Editing an antibody Fv against ribosomal protein eL31

Target, archaeal large ribosomal subunit protein eL31: MERVYVIPLRDVKRVPRTIRSPKAIRIVREFMQRHMKSDDIVIDSAVNEKIWERGIQKVPPKIKVKATKEEDGSVLVTLVE

Starting Fv, numbered sequentially along its heavy (H:) and light (L:) chains: VH: EVQLQESGPSLVKPSQTLSLTCSVTGDSITSRGWSWIRKFPGNKLEYMGYIFSDGHTGYHPSLKSRISITRDTSKNQYYLQLNSVTTEDTATYYCASILGDVWGAGTTVTVSS VL: DIVLTQSPATLSVTPGDSVSLSCRASQSVSRQLHWYQQKSHESPRLLIKYASKLESGIPSRFSGSGSGTDFTLSINSVETEDFGMYFCQQRYYDHFTFGGGTKLEIK

The predicted pose of the binder on its target:
Amino acid sequence: MERVYVIPLRDVKRVPRTIRSPKAIRIVREFMQRHMKSDDIVIDSAVNEKIWERGIQKVPPKIKVKATKEEDGSVLVTLVE
Amino acid sequence: EVQLQESGPSLVKPSQTLSLTCSVTGDSITSRGWSWIRKFPGNKLEYMGYIFSDGHTGYHPSLKSRISITRDTSKNQYYLQLNSVTTEDTATYYCASILGDVWGAGTTVTVSS
Amino acid sequence: DIVLTQSPATLSVTPGDSVSLSCRASQSVSRQLHWYQQKSHESPRLLIKYASKLESGIPSRFSGSGSGTDFTLSINSVETEDFGMYFCQQRYYDHFTFGGGTKLEIK
Repeated sequence: MERVYVIPLRDVKRVPRTIRSPKAIRIVREFMQRHMKSDDIVIDSAVNEKIWERGIQKVPPKIKVKATKEEDGSVLVTLVE
Repeated sequence: EVQLQESGPSLVKPSQTLSLTCSVTGDSITSRGWSWIRKFPGNKLEYMGYIFSDGHTGYHPSLKSRISITRDTSKNQYYLQLNSVTTEDTATYYCASILGDVWGAGTTVTVSS
Repeated sequence: DIVLTQSPATLSVTPGDSVSLSCRASQSVSRQLHWYQQKSHESPRLLIKYASKLESGIPSRFSGSGSGTDFTLSINSVETEDFGMYFCQQRYYDHFTFGGGTKLEIK
């Protein structure tokens, strides 16, 4: 099963700047866990690199990803744009 | 029952390419994601990379310039290729599922002149 | 990279003792922390997933706890088959990493 999501990341502004990129990764993971109903989320390096592209403090306001759920229940999260 | 078996050379010379095969039985290699992990002398484990059911790969950044993980769905096998090896690549190499619930027995590879 | 520091490096015990093994992450990995056992001449075996979920087929004397940066694997009443290496693993980022391991050995 494949789905495309645009995940808003603006809630990272509610935490100190020094932890915003880690918070964004957590937002993506928790979003996928809820929407794909799986605890087994594998976030591809391109997604992580996009979030960290401008350093730990400057997170993009949103990120577009593809979620692919495997037969073993794991979910691959890859960057669309 | 899913079983994984590594195969390949036990000795490789420095600067050569290490090539290993993982044969998967009891499941289709397109049903889930698979990985390569190695254990160095001294019991240090390193996650080398993975291949997902759709063929997407991800690699450890320290290996990214010289690692390749590929598969052959008709043989139900996936492969590790590690270019330009040095003695620091001496390790036991394991194939495993990404979630770590299934492992092969491991194959020891020594890199020596 | 997320560094996982395991302590102690070696733990010598008598069968029947209860023990705890520590894994500390350099930054939060939430609950994406897994524990493996590796006995001599064997491949790793998954024990605990997501900090506290026991893998199917693993004896109930094994348990896990923790979240964020501090994680514990507990073995209640160590049996002789439990001696070997124990590793923690994080899968929070695409750079999955393992701890340096704790050796559980017979006193």

All structures and effects on binding are computational predictions, not measurements.

Following H:F52W and L:Y92I, the target is predicted to be bound worse than by the starting template. H:F52 lay against target E70 and L76, and L:Y92 against target R29. The variant cannot be placed reliably, so crowding by the larger tryptophan is only a guess.

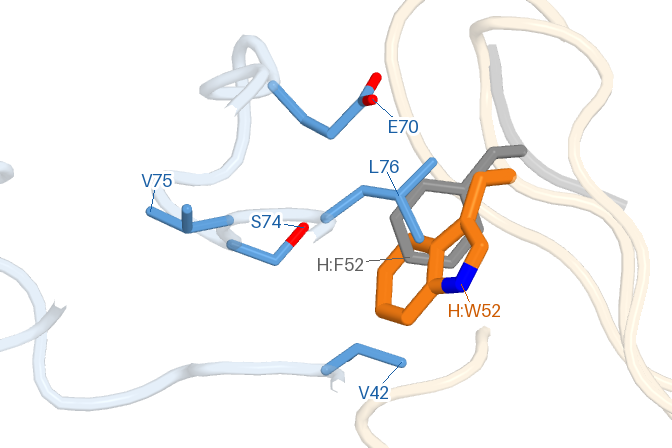
H:F52W overlaid on the template pose, with the old side chain gray, the new one orange, and target residues including V42, E70 and L76 blue. Each close-up shows one of several predicted models, with close polar atoms joined by dashes; a bond that most other predictions lack is treated as absent in the text.

The variant with H:F52L, H:L99G and L:Y50F is predicted to lower affinity. It gives up the H:F52 ring, the leucine resting on target D40 and S74, and the hydroxyl of a tyrosine that hydrogen-bonded to D40. Any of these could matter, and the new pose is uncertain.

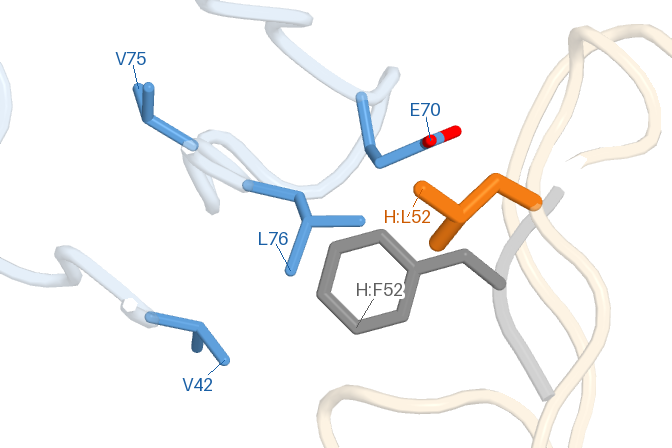
H:F52L near target V42, E70 and L76.

With H:G33A and L:D94S in place, modelled binding is stronger than for the template. The added methyl in CDR-H1 reaches target L76, a hydrophobic strand residue, while L:S94 keeps the contact with target S45 and sheds a charge beside an acidic stretch. H:D54 also gains a salt bridge to target K66, although H:F52 and H:H56 lose some packing. Both edits enter the template.

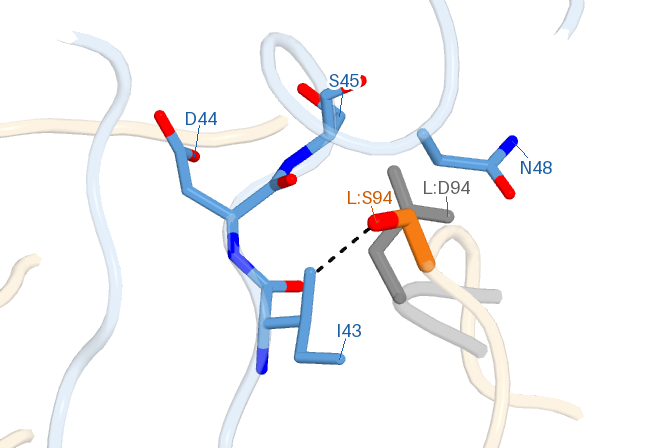
L:D94S near target I43, D44, S45 and N48.

For L:S30D with L:R91V, the binder is likely far looser than the template. L:S30 had no stable contact, and L:R91 only grazed target R29 and I41. These sparse contacts do not explain the drop, and no reliable pose emerges.

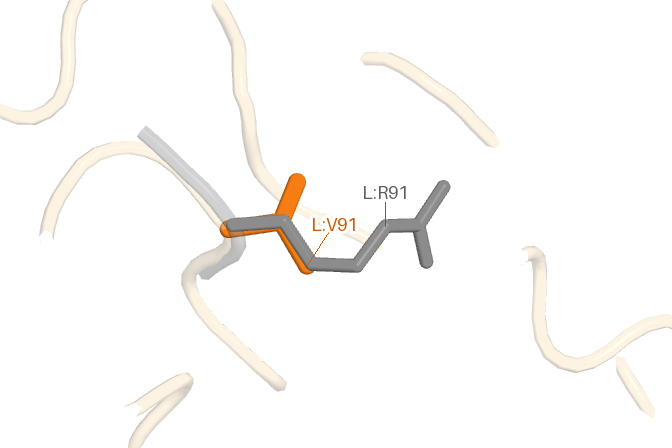
L:R91V overlaid on the template pose, with no target residue close enough to draw.

The H:D54S, L:K53T variant is computed to bind more tightly than the template. H:D54 paired with target K66 but sat near the like-charged E2, and L:K53 paired with target D39. Neither replacement holds a contact. Relief of the repulsion may outweigh the lost salt bridges, which often contribute little when exposed to water. Both edits are kept.

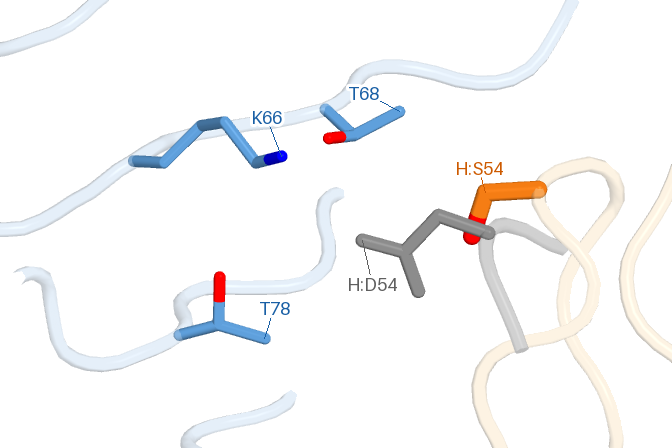
H:D54S near target K66, T68 and T78.

Following H:Y50K and L:F96T, the target is expected to be bound far worse than by the template. H:Y50 brushed target D44, whereas the lysine only brushes V42. L:F96 covered that valine, and threonine loses the contact. Replacing aromatic rings with polar groups probably suits this hydrophobic spot poorly.

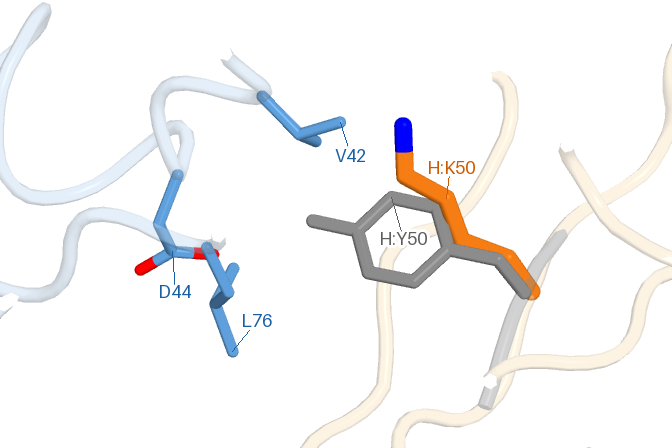
H:Y50K near target V42, D44 and L76.

Tried again on the current template, L:S30D with L:R91V is predicted to enhance affinity. L:D30 in CDR-L1 now forms a salt bridge with R26 on a target helix, while L:V91 only grazes R29. L:Y92 gains a hydrogen bond to the target P22 backbone and L:Y93 reaches target W52, though L:F96 leaves V42. The pair fared far worse before H:D54S and L:K53T, so its effect appears to depend on background. Both edits are carried forward.

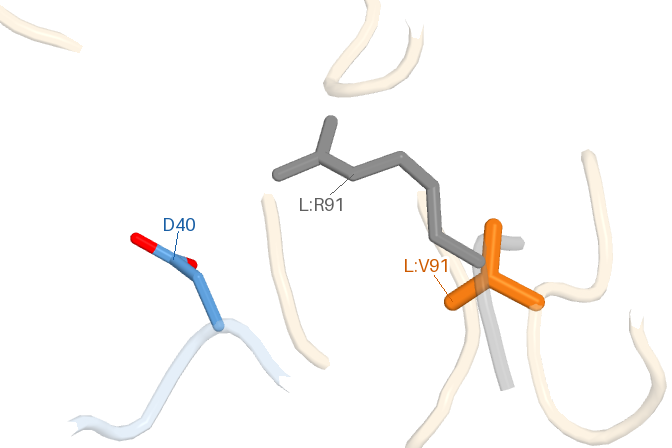
L:R91V near target D40.

With H:L99Y, L:D30Q and L:Y92W in place, predicted binding is weaker than for the template. H:Y99 adds contact with target V42 and a hydrogen bond to the D40 backbone. However, L:Q30 meets target R26 without a charge, L:W92 loses the bond to P22, and H:A33 leaves L76. The larger rings may shift the fit, but no edit is isolated.

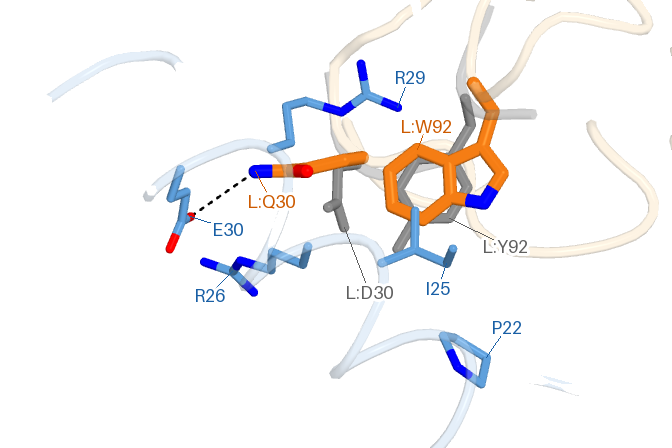
L:Y92W and L:D30Q near target P22, I25, R26 and R29.

For H:R32G with H:Y50L, the prediction is a far looser binder than the template. Glycine removes the salt bridge to target D72, and leucine cannot make the tyrosine's hydrogen bonds to target D44 and the S45 backbone. New backbone bonds elsewhere apparently fail to replace these polar contacts.

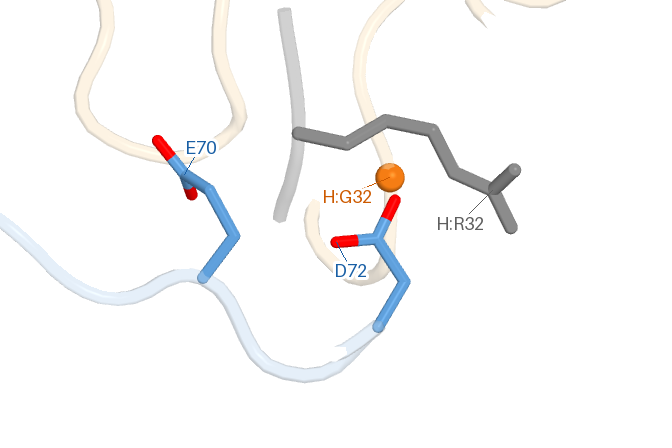
H:R32G near target E70 and D72.

The H:S31N, H:I98Y variant is modelled as binding far less tightly than the template. H:N31 keeps the backbone pairing with target E71 and extends it to D72, and H:Y98 rests on target V42 as isoleucine did. H:A33 loses L76 and H:Y50 loses its bond to S45, but other contacts form, leaving the size of the drop unexplained.

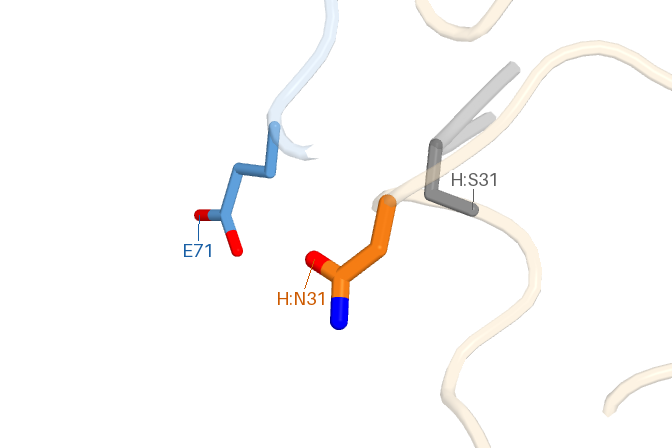
H:S31N near target E71.

Following L:D30A and L:Y92F, the target is predicted to be bound about as well as by the template, which stays unchanged. The salt bridge to target R26 and the hydrogen bond to P22 go, while L:F92 lies against P22, I25 and R26. Either those polar contacts matter little here or the ring's packing compensates.

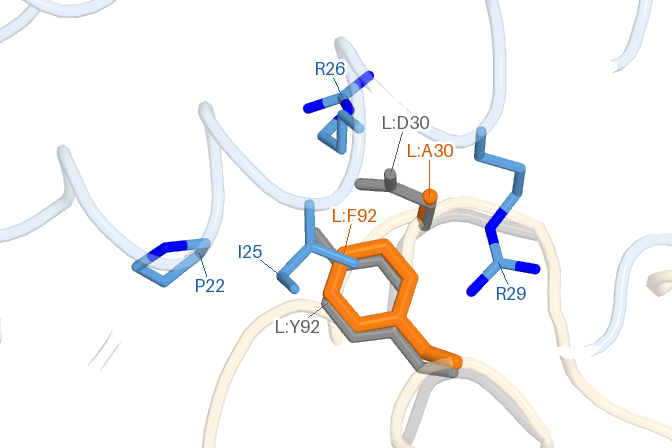
L:Y92F and L:D30A near target P22, I25, R26 and R29.

The variant with L:Y92V, L:S94T and L:H95T is computed to be affinity-enhancing. In CDR-L3, L:T94 gives up serine's hydrogen bond to target N48, but pairs backbone to backbone with I43 and rests on D44. Threonine's preference for extended conformations may help it meet this strand. L:V92 and L:T95 touch the target only lightly, L:Y93 moves from target I25 and W52 to I43 and S45, and L:D30 adds a salt bridge to R29. The edits join the template together.

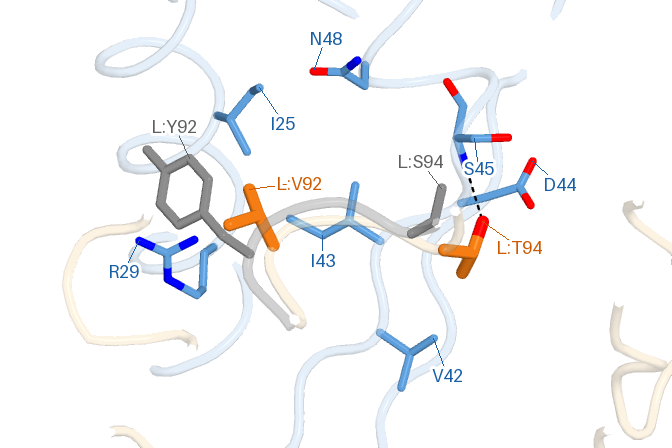
L:S94T and L:Y92V near target I25, R29, I43, D44 and S45.

With L:Y50F and L:Y93I in place, expected binding is weaker than for the template. Without its hydroxyl, L:F50 loses the hydrogen bond to target D40. L:I93 still meets target I43 and N48 but no longer S45. Either loss could account for the result.

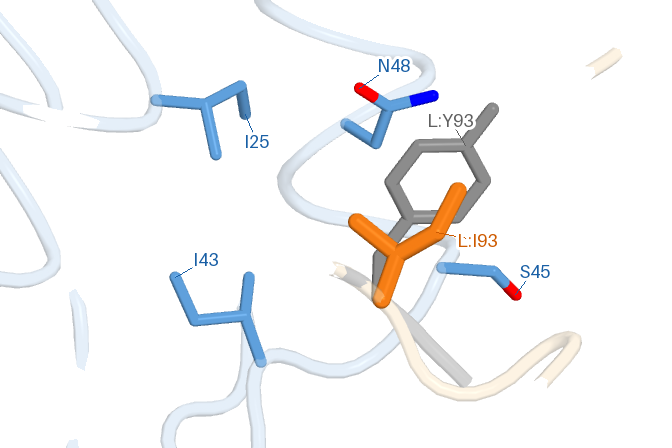
L:Y93I near target I25, I43, S45 and N48.

For H:R32N with H:F52Y, the binder is predicted to be far looser than the template. H:R32 lay against target D72, and H:F52 covered V42, L76 and T78. A hydroxyl may be unwelcome on that largely nonpolar patch, and asparagine removes a complementary charge, but there is no dependable pose to check.

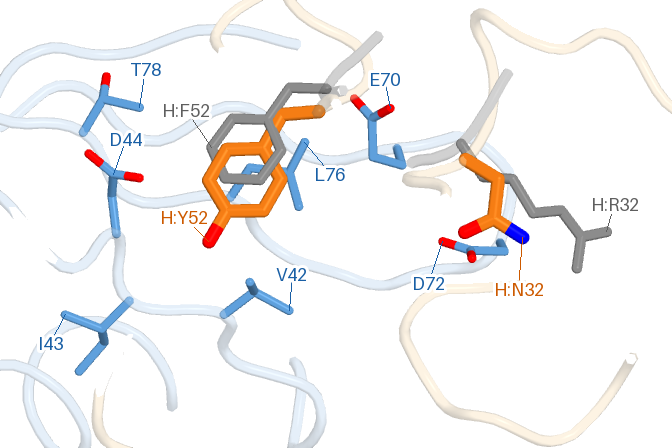
H:F52Y and H:R32N overlaid on the template pose, near target V42, D72, L76 and T78.

The H:S31F, H:R32K, L:T94V variant is computed to bind less tightly than the template. The heavy-chain replacements keep their contacts with target E71 and D72. L:V94 retains the backbone pairing with target I43 but loses D44 and the hydrogen bond to S45. Valine is shaped like threonine, which suggests a role for the hydroxyl without isolating it.

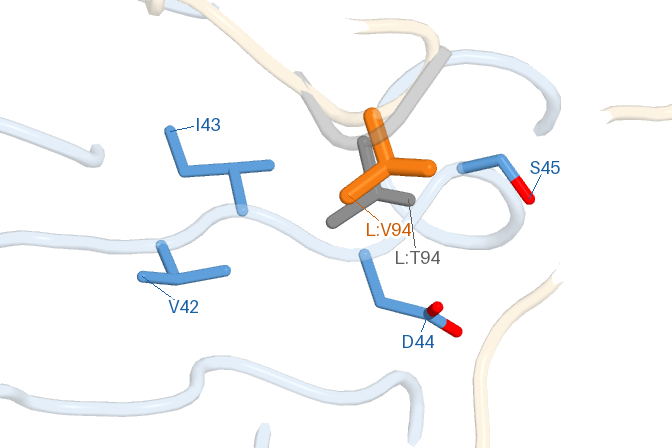
L:T94V near target I43, D44 and S45.

Following H:S53D and L:V92I, the target is expected to be bound far worse than by the template. H:S53 hydrogen-bonded to target E70, which aspartate would probably repel. L:V92 only skimmed target I25, R29 and I43. With the pose unresolved, the isoleucine's share is unknown.

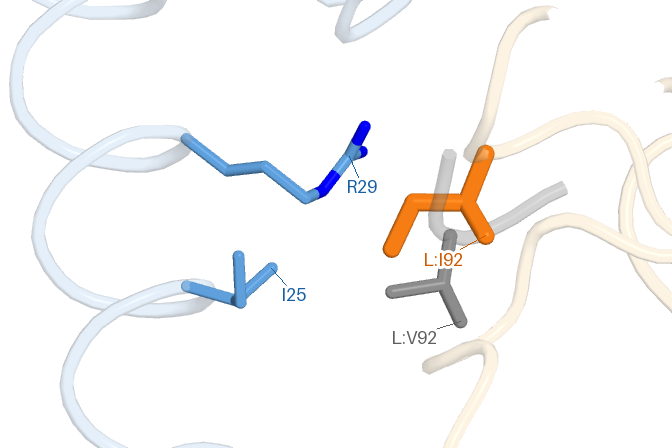
L:V92I overlaid on the template pose, near target I25 and R29.

The variant with L:D30S and L:T94S is predicted to lower affinity. The salt bridges to target R26 and R29 disappear, L:S94 only brushes I43, D44 and S45, and L:Y93 slips off I43 and S45. Serine keeps a hydroxyl, so threonine's branching may also matter, though the lost charge could be responsible instead.

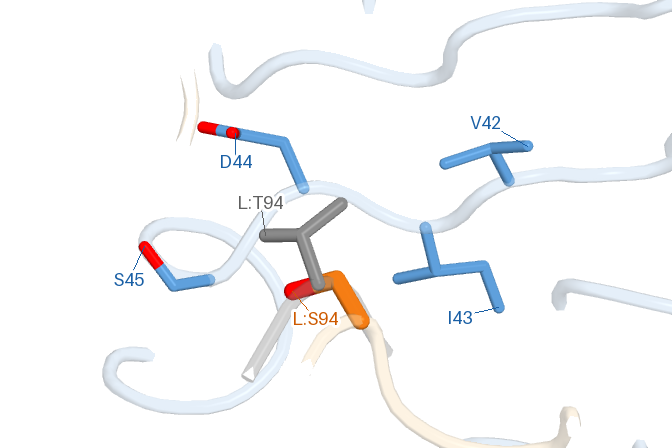
L:T94S near target I43, D44 and S45.

The best design carries H:G33A, H:D54S, L:S30D, L:K53T, L:R91V, L:Y92V, L:D94T and L:H95T. Its interface is confidently modelled, and it is predicted to bind far better than the start.

Final Fv: VH: EVQLQESGPSLVKPSQTLSLTCSVTGDSITSRAWSWIRKFPGNKLEYMGYIFSSGHTGYHPSLKSRISITRDTSKNQYYLQLNSVTTEDTATYYCASILGDVWGAGTTVTVSS VL: DIVLTQSPATLSVTPGDSVSLSCRASQSVDRQLHWYQQKSHESPRLLIKYASTLESGIPSRFSGSGSGTDFTLSINSVETEDFGMYFCQQVVYTTFTFGGGTKLEIK

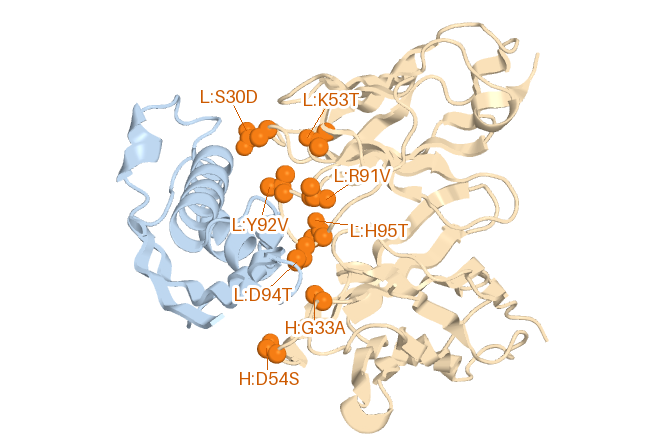
The final complex, with the target pale blue, the binder pale orange and side chains that differ from the start as orange spheres.

The predictions favor nonpolar cover for target V42, L76 and T78, supplied by a small H:A33, an aromatic H:F52 and an aliphatic H:I98. The surrounding acidic residues suit hydrogen-bond donors or a positive charge: H:Y50 and H:H56 at D44, H:S53 at E70, L:Y50 at D40 and H:R32 at D72. Backbone pairing joins H:S31 to target E71 and a branched, polar L:T94 to I43, with L:Y93 packed alongside. An acidic L:D30 complements target R26 and R29, although one earlier variant lost it at no apparent cost.

The predictions disfavor acids at H:53 and H:54, replacing H:F52 or either chain's Y50, and larger rings at H:98 and H:99. Every variant combines edits, so these preferences are inferences and may change with the background.